What a greasy helix beside an open strand asks of a minibinder

This site poses two chemical problems side by side. One part of the target is a strand, Gly75 to Arg81, whose backbone can hydrogen-bond to a strand from a partner. The other is helical and largely greasy, with Ala9, Ala11, Ala12, Val15, Leu16 and Tyr19 on offer, but charged residues such as Arg4, Arg13, Glu18 and Arg81 lie around it. A binder has to satisfy the backbone, cover the grease and avoid stranding a charge.

The target is a DDE superendonuclease family protein from Pseudomonadota, and the sequence shown may be one domain of it. The binder is an 88-residue minibinder. No laboratory result stands behind any of this: the structures are modelled, and each effect is called from a structure prediction model's own score for the interface.

Target sequence: MLERAQWYAHAARDVLREYVVEQLGERDAVLIVDETGFVKKGQHSVGVQRQYSGTAGRIENSQIGVFLCYVGRGGSAFIDRELYVPKVWTDDRMRCEAAGIPESVEFATKPQIARSMLERVLDAGVPCGWVTGDGVYGGDRHLRLWLESRDQSFV
Starting binder sequence: QKPLKAADLYFAVINNKKTGRSIVIPIYVTVYDDDDDDDDDSFVVVFSVYVFDPNGTIINSKVEVVEVDDDDEFDRFLERLRKVLRKL

Modelled complex:
């Protein structure tokens, strides 16, 4: 039920990615991994917790998403996003059920989410010269080793 | 629509330097409990396209609402989405 809606949304996302590549695809394009936080006042927004927010410059009650951007000489586009669900949420099945989070959602770190998103894009054959991200992603050894294992340049 | 069981939003924003145009494509997938006796849910997909010129003026737009009952209808929606995008 909820997983089918997610599957449909993912299929539509993939069609949009195909269109972006059709319009902007180039061999030397850059994939940018980044995150952004949204300060929240309540405890009911999915993935909310007190955590560091780069936007606020301090620890706040916030919700975080991981994003992929595709940038080339012909332009730029947002091509993917994924919500970060903190471990305090994935360890609390009752809270997740109340918020509509499927049982299949397991904890993943932000770099693991980024790897999942990058793997999907690169396996689809999206032309990419470079992957880049800030210190959270660029400093993650497992993400770097994975990118190296597939001969994908990164910063 | 009632009751809403789930929703997911995806979008693309495409900035094309060659034409100076920006394209914003939100897709909203919603699931409703239709209150019948079986375990089938209704899926509603709202897909929108907005094309902006370099000055930020909308020069093309389309909004389509599709109720989807099964995977075959969804696949046909995806093909229609591809056709709309190719005409931009």
């Amino acid at each position: 039920m909820l997983e089918r809606a997610q599957w449909y949304a993912h299929a539509a996302r993939d069609v949009l990615r195909e269109y972006v590549v059709e319009q902007l695809g180039e061999r030397d394009a850059v994939l940018i991994v980044d995150e952004t936080g949204f300060v929240k006042k309540g405890q009911h927004s999915v993935g909310v917790q007190r955590q560091y927010s780069g936007t606020a410059g301090r620890i706040e009650n916030s919700q975080i998403g991981v994003f992929l951007c595709y940038v080339g000489r012909g332009g730029s586009a947002f091509i993917d996003r994924e919500l970060y669900v903190p471990k305090v949420w994935t360890d609390d099945r009752m809270r997740c059920e109340a918020a509509g989070i499927p049982e299949s959602v397991e904890f993943a770190t932000k770099p693991q989410i980024a790897r999942s998103m990058l793997e999907r894009v690169l396996d689809a054959g999206v032309p990419c010269g470079w992957v880049t991200g800030d210190g959270v992603y660029g400093g993650d050894r497992h993400l770097r080793l994975w990118l190296e294992s597939r001969d994908q340049s990164f910063v | 629509q009632k009751p809403l069981k789930a929703a997911d939003l995806y979008f693309a924003v495409i900035n094309n330097k060659k034409t100076g145009r920006s394209i914003v494509i939100p897709i909203y997938v919603t699931v409703y409990d239709d209150d019948d006796d079986d375990d089938d849910d209704s899926f509603v997909v709202v897909f929108s396209v907005y094309v902006f010129d370099p000055n930020g003026t909308i020069i093309n737009s389309k909004v389509e609402v599709v109720e989807v009952d099964d995977d075959d209808e969804f696949d046909r929606f995806l093909e229609r989405l591809r056709k709309v995008l190719r005409k931009l």

In the starting design, binder strand 1 lies along the target strand, with backbone hydrogen bonds from Val13 to target Phe78, Asn15 to Ser76 and Lys17 to Gly74. Ile14 sits among target Tyr19, Val20, Leu24 and Ala77. Binder helix 1 covers the target's helices through Phe74, Leu78, Leu81 and Leu85. Each variant below is built on the current lead, which at first is this design.

The first variant, K5I/Y10W, is computed to be neutral, so the starting design stays the current lead. Both positions are on strand 1. Tyr10 rests against target Arg13 and Arg81, and Trp10 keeps both while adding target Ala9 and His10. Residue 5 only grazes the target either way, at Leu2 as Lys and at Met1 as Ile. Probably one large aromatic side chain does much the same job here as another.

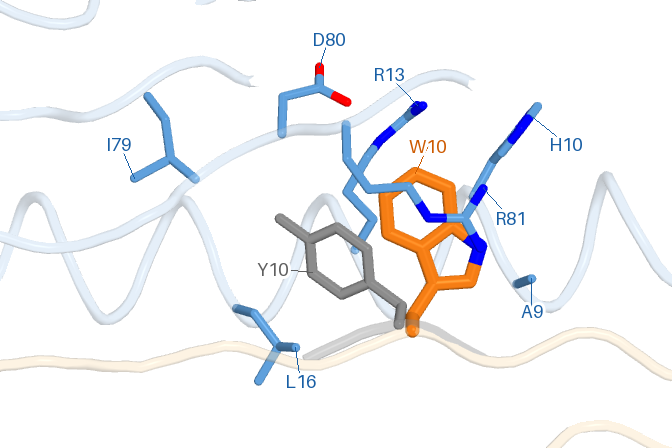
Y10W, with the old side chain in gray, the new one in orange and target residues including Ala9, His10, Arg13 and Arg81 in blue. These views use one predicted model apiece and draw its polar contacts as dashes; a bond that most other predictions lack is treated as absent in the text.

Next comes A12T/F74E, which is computed to be favorable and becomes the current lead. On strand 1, Thr12 keeps Ala12's contact with target Leu16, touches Phe78 and hydrogen-bonds to that residue's backbone through its side chain. At the start of helix 1, Phe74 lies on target Tyr8 and Ala11; Glu74 instead forms a salt bridge with target Arg4 and touches Trp7 and Tyr8. A negative charge near Arg4 plausibly helps, though the two substitutions are not separated.

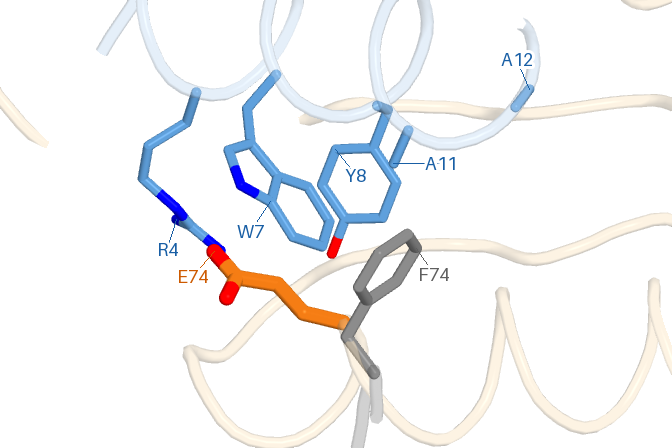
F74E, shown with target residues Arg4, Trp7, Tyr8, Ala11 and Ala12.

A7E/F11G/V45R is computed to be favorable too, and all three substitutions are carried forward. Residue 7, on strand 1, has no steady contact with the target before or after. Phe11, also on strand 1, covers target Phe67 and Phe78, whereas Gly11 only brushes Leu16. On strand 3, Arg45 keeps Val45's contact with target Tyr8 and hydrogen-bonds to the backbone of Arg4, despite the like charge nearby. The contacts do not explain why losing a large aromatic side chain is tolerated.

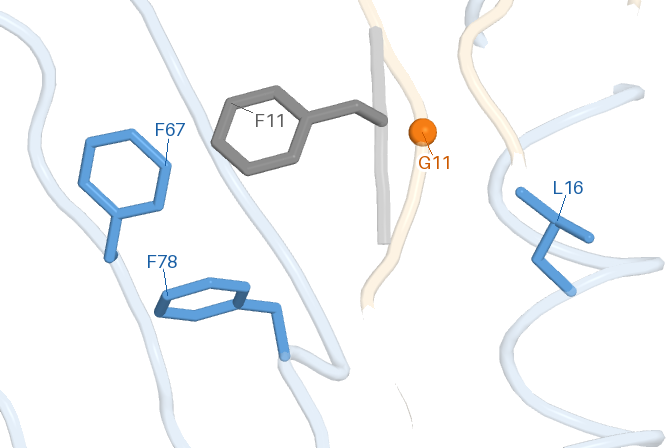
F11G, shown with target residues Leu16, Phe67 and Phe78.

Y10E/V68W is computed to be strongly unfavorable, and the current lead stands. Tyr10 now touches target Arg13, Leu16, Asp80 and Arg81, while Glu10 barely reaches Arg81. In the loop before helix 1, Trp68 gains target Ala5 and Tyr8, where Val68 hardly made contact. The whole binder also shifts in the model. Glu is too small and polar to replace the ring's broad contact, which may be part of the loss.

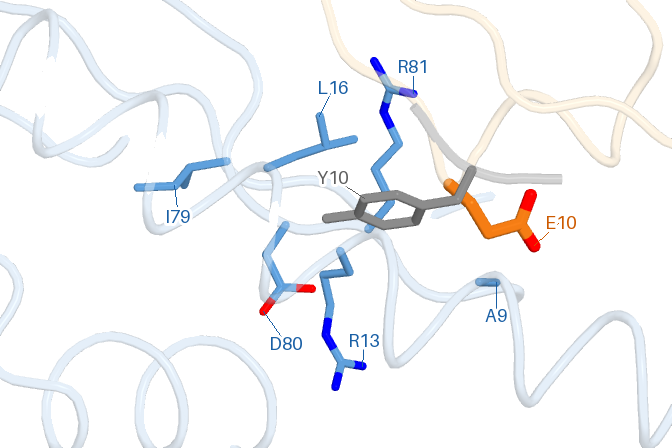
Y10E, shown with target residues including Arg13, Leu16, Asp80 and Arg81.

With L4F/E74H/L88I, the result is computed to be unfavorable, so nothing is kept. Residue 4, in a loop, has no steady target contact in either form. On helix 1, Glu74 touches target Trp7 in the current lead, and His74 moves to Tyr8. Ile88, near the chain's end, settles on target Tyr19 more firmly than Leu88 did. Contacts are exchanged rather than lost, so they do not account for the drop.

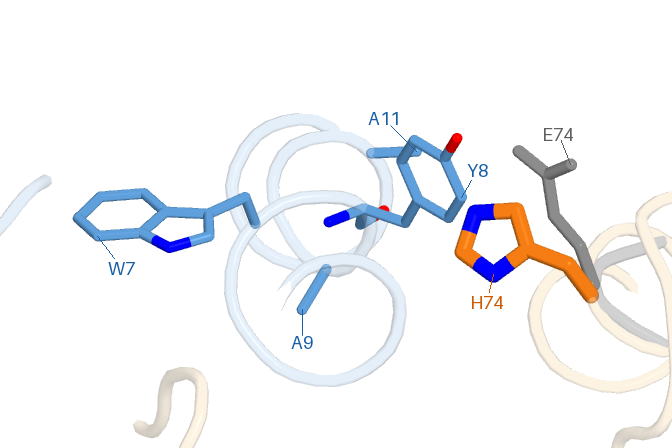
E74H, shown with target residues Trp7, Tyr8, Ala9 and Ala11.

F43I/E74D/R82Q is computed to be unfavorable, and the current lead is unchanged. Phe43, in a loop, covers target Met1 and Leu2; Ile43 keeps only Met1. On helix 1, Asp74 loses the contact with target Trp7, while Gln82 holds Arg82's place against Val15. Smaller side chains at 43 and 74 reach less of the target, a likely contributor.

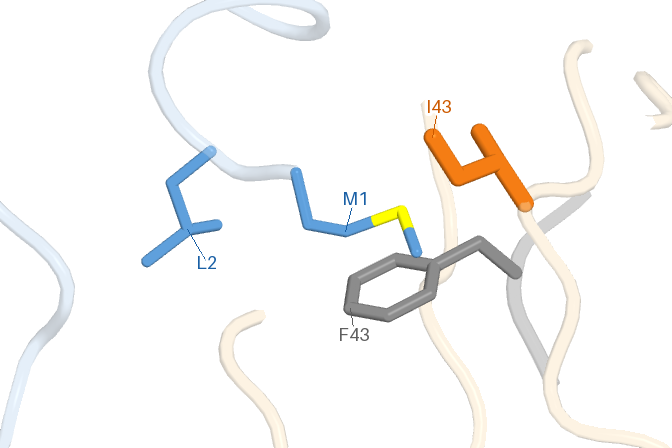
F43I, shown with target residues Met1 and Leu2.

Four substitutions arrive together in K5Q/I14T/I25V/I27L, which is computed to be strongly unfavorable and is dropped. On strand 1, Ile14 fills a greasy spot formed by target Tyr19, Val20, Leu24 and Ala77, and Thr14 keeps only Leu24 and Ala77. On strand 2, Val25 still meets target Leu16, and Leu27 grazes Ala12. Gln5 loses a faint touch on Leu2. The smaller, more polar Thr14 is the likeliest weak point, but the set cannot prove it.

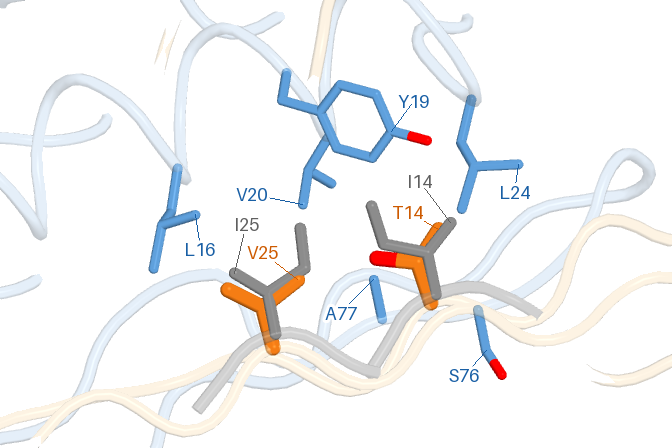
I14T and I25V, shown with target residues including Leu16, Tyr19, Val20, Leu24 and Ala77.

Y10K/R45H/E74I is computed to be unfavorable, leaving the current lead in place. Lys10 gains a salt bridge with target Glu82 but sits near the like-charged Arg13 and gives up Leu16, Asp80 and Arg81. His45 keeps target Tyr8 but not the hydrogen bond to Arg4's backbone. Ile74 touches target Arg4, Trp7 and Tyr8. One new salt bridge apparently does not repay the lost aromatic contact, though three changes are mixed here.

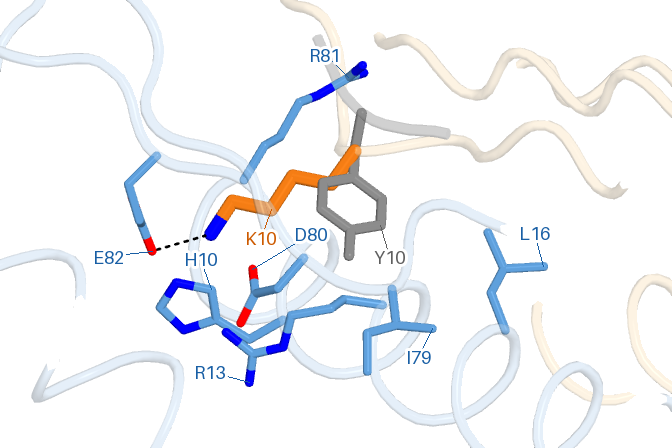
Y10K, shown with target residues including Arg13, Asp80, Arg81 and Glu82.

L9R/E74Q is computed to be unfavorable and is not adopted. Position 9, on strand 1, keeps its backbone hydrogen bond to target Arg81 with either residue. Gln74 touches target Tyr8 where Glu74 touches Trp7. Elsewhere, binder Tyr10 loses target Asp80 and Phe43 loses Met1. Placing a positive Arg9 beside the positive Arg81 may be part of the cost.

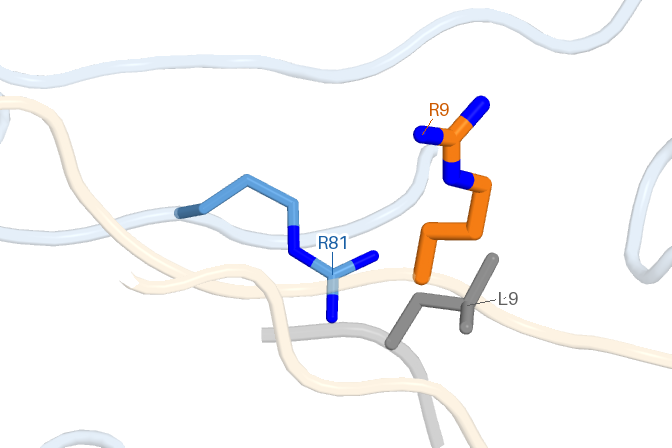
L9R, shown with target residue Arg81.

The variant Y10L/I14L/K18R is computed to be unfavorable, so the current lead carries on. Leu10 touches target Ala9 and Arg81 but loses Arg13, Leu16 and Asp80. Leu14 keeps all of Ile14's neighbors and adds target Gln23. Residue 18, in the loop after strand 1, only skims Gly74 as Lys or Arg. The clearest loss is at position 10, where Leu is greasy but lacks an aromatic ring.

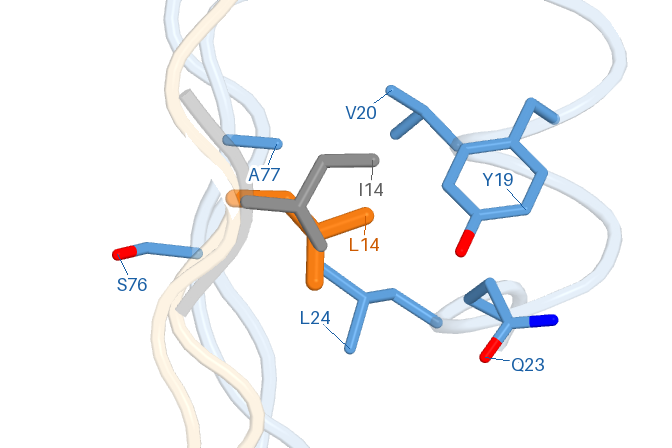
I14L, shown with target residues including Tyr19, Val20, Gln23, Leu24 and Ala77.

N16G/F77L is computed to be strongly unfavorable, and the model no longer places the binder with confidence. In the current lead, Asn16 on strand 1 lightly touches target Gln23, Leu24 and Gly74, and Phe77 on helix 1 covers Tyr8. No new contacts can be trusted. Gly can loosen a strand and Leu is smaller than Phe, so either substitution could contribute.

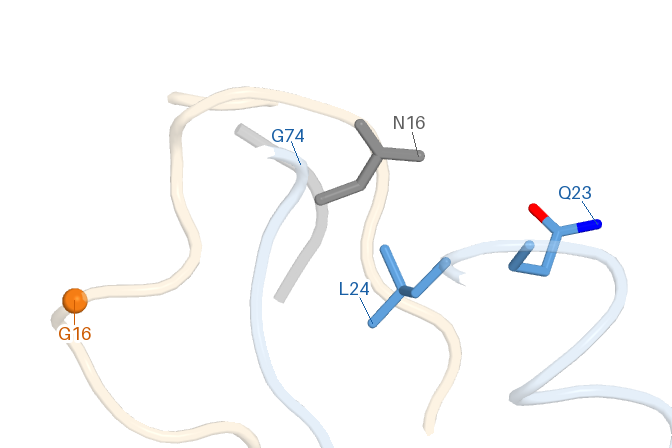
N16G, laid onto the earlier design's pose, with target residues Gln23, Leu24 and Gly74.

K17Q/F77E is computed to be strongly unfavorable, and neither substitution is kept. Gln17, in the loop after strand 1, retains the backbone hydrogen bonding with target Gly74 but loses contact with Gly75. On helix 1, Glu77 has no steady contact, so Phe77's cover over target Tyr8 disappears. Swapping an aromatic residue for a charged one is the more drastic change, and a plausible main cause.

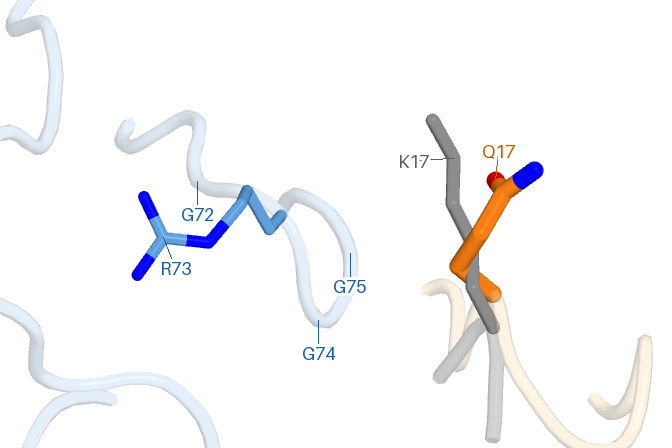
K17Q, shown with target residues Gly72, Arg73, Gly74 and Gly75.

For D8W/F77W, the change is computed to be unfavorable, and the current lead holds. Asp8, on strand 1, has no steady contact in the current lead; Trp8 reaches target Phe67 and Arg81. Trp77 moves from target Tyr8 to Ala12, and binder Phe43 loses Met1. Added contact at position 8 evidently does not rescue the pair, perhaps because the bulkier Trp77 no longer covers Tyr8.

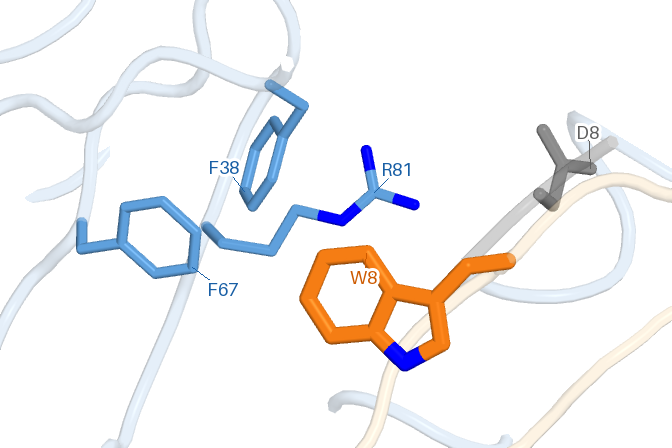
D8W, with the old binder laid onto the new pose and target residues Phe38, Phe67 and Arg81.

D8L/I27V/V65T is computed to be neutral, so the current lead is retained. Leu8 makes no more steady contact than Asp8 did. On strand 2, Val27 rests on target Tyr8 and Ala12, where Ile27 only skims Ala12 and Leu16. Residue 65, on strand 4, stays clear of the target. With so little change at the interface, a flat result is unsurprising.

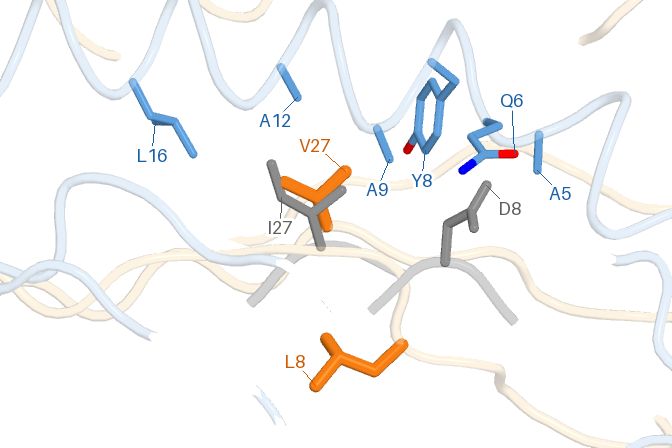
I27V and D8L, shown with target residues including Tyr8, Ala9, Ala12 and Leu16.

D8I/L85R is computed to be strongly unfavorable and goes no further. Ile8 again lacks a steady contact. Near the end of helix 1, Leu85 sits on target Tyr19; Arg85 keeps that contact and adds salt bridges with target Glu18 and Glu22. Even so, the variant falls well behind, possibly because a charge replaces a greasy side chain beside Tyr19 and Leu16.

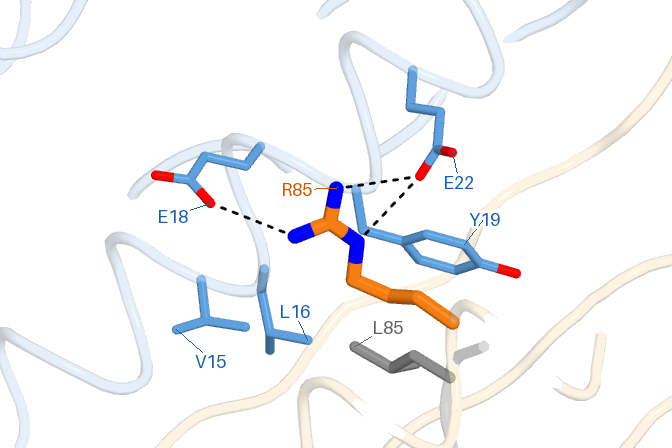
L85R, shown with target residues Val15, Leu16, Glu18, Tyr19 and Glu22.

V13I/K18Y/P26E/E73A is computed to be favorable, and all four substitutions enter the current lead. Ile13 keeps Val13's backbone pairing and side-chain contact with target Phe78. Tyr18 settles on target Gly74, which Lys18 only skimmed. Residue 26, on strand 2, has no steady target contact. At the start of helix 1, Ala73 gives up Glu73's salt bridge with target Arg4 but gains a backbone hydrogen bond to Tyr8. Which substitution matters most is unresolved.

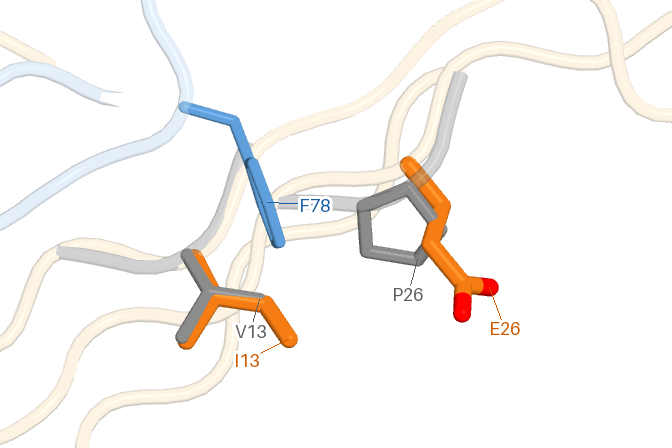
V13I and P26E, shown with target residue Phe78.

Y10F/V31L/L85A/L88V is computed to be strongly unfavorable and is rejected. Phe10 keeps target Arg13 but loses Leu16, Asp80 and Arg81. Ala85 still touches Tyr19 but loses Leu16. Positions 31 and 88 matter little by contact. The pose also shifts, and Ile13 loses its pairing with target Phe78. The smaller Ala85 probably covers less grease, but the shift blurs any single cause.

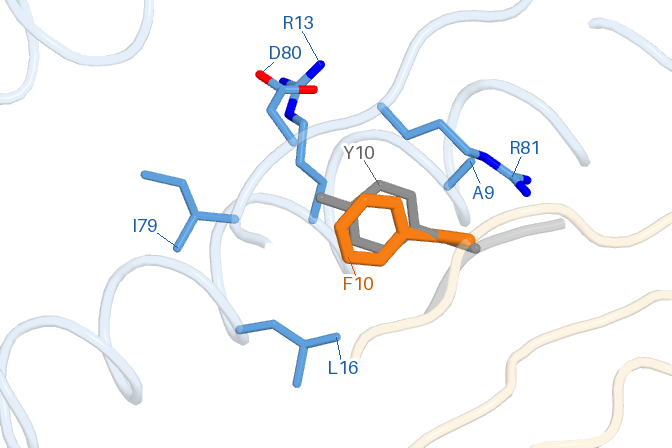
Y10F, shown with target residues including Arg13, Leu16, Asp80 and Arg81.

The overall best is therefore the lead carrying A7E, F11G, A12T, V13I, K18Y, P26E, V45R, E73A and F74E. Together they are computed to be strongly favorable relative to the starting design.

Final binder sequence: QKPLKAEDLYGTIINNKYTGRSIVIEIYVTVYDDDDDDDDDSFVRVFSVYVFDPNGTIINSKVEVVEVDDDDAEDRFLERLRKVLRKL

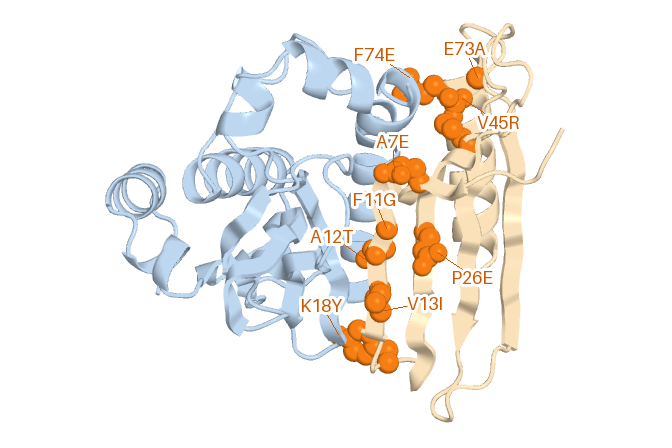
The whole final complex, with the target in pale blue, the binder in pale orange and the side chains that differ from the start as orange spheres.

What does this target want from a binder? The predictions favor a strand paired with the target's Gly74 to Phe78 stretch, through positions 13, 15 and 17. Position 14 wants a greasy side chain: Ile is the one retained, and Thr covers less. Position 10 favors a large aromatic residue. Trp looks equivalent to Tyr, while Glu, Lys and Leu all appear in losing variants; Phe does too, but among other changes and in a shifted pose. Thr12 fits beside target Phe78.

On helix 1, Leu78, Leu81 and Leu85 cover the target's greasy helix, and both Arg and Ala at 85 come with large predicted losses. Phe77 is best left alone, since Leu, Glu and Trp all accompany losses. Glu74 came in with a gain, and none of its four replacements appears in a winning variant. Position 8 is more forgiving, as Leu there is part of a neutral result. The main things to avoid are charge in the greasy contacts, small or polar side chains at position 14, and trading broad contact for a lone salt bridge. Because every variant combines substitutions, these remain leanings, not isolated effects.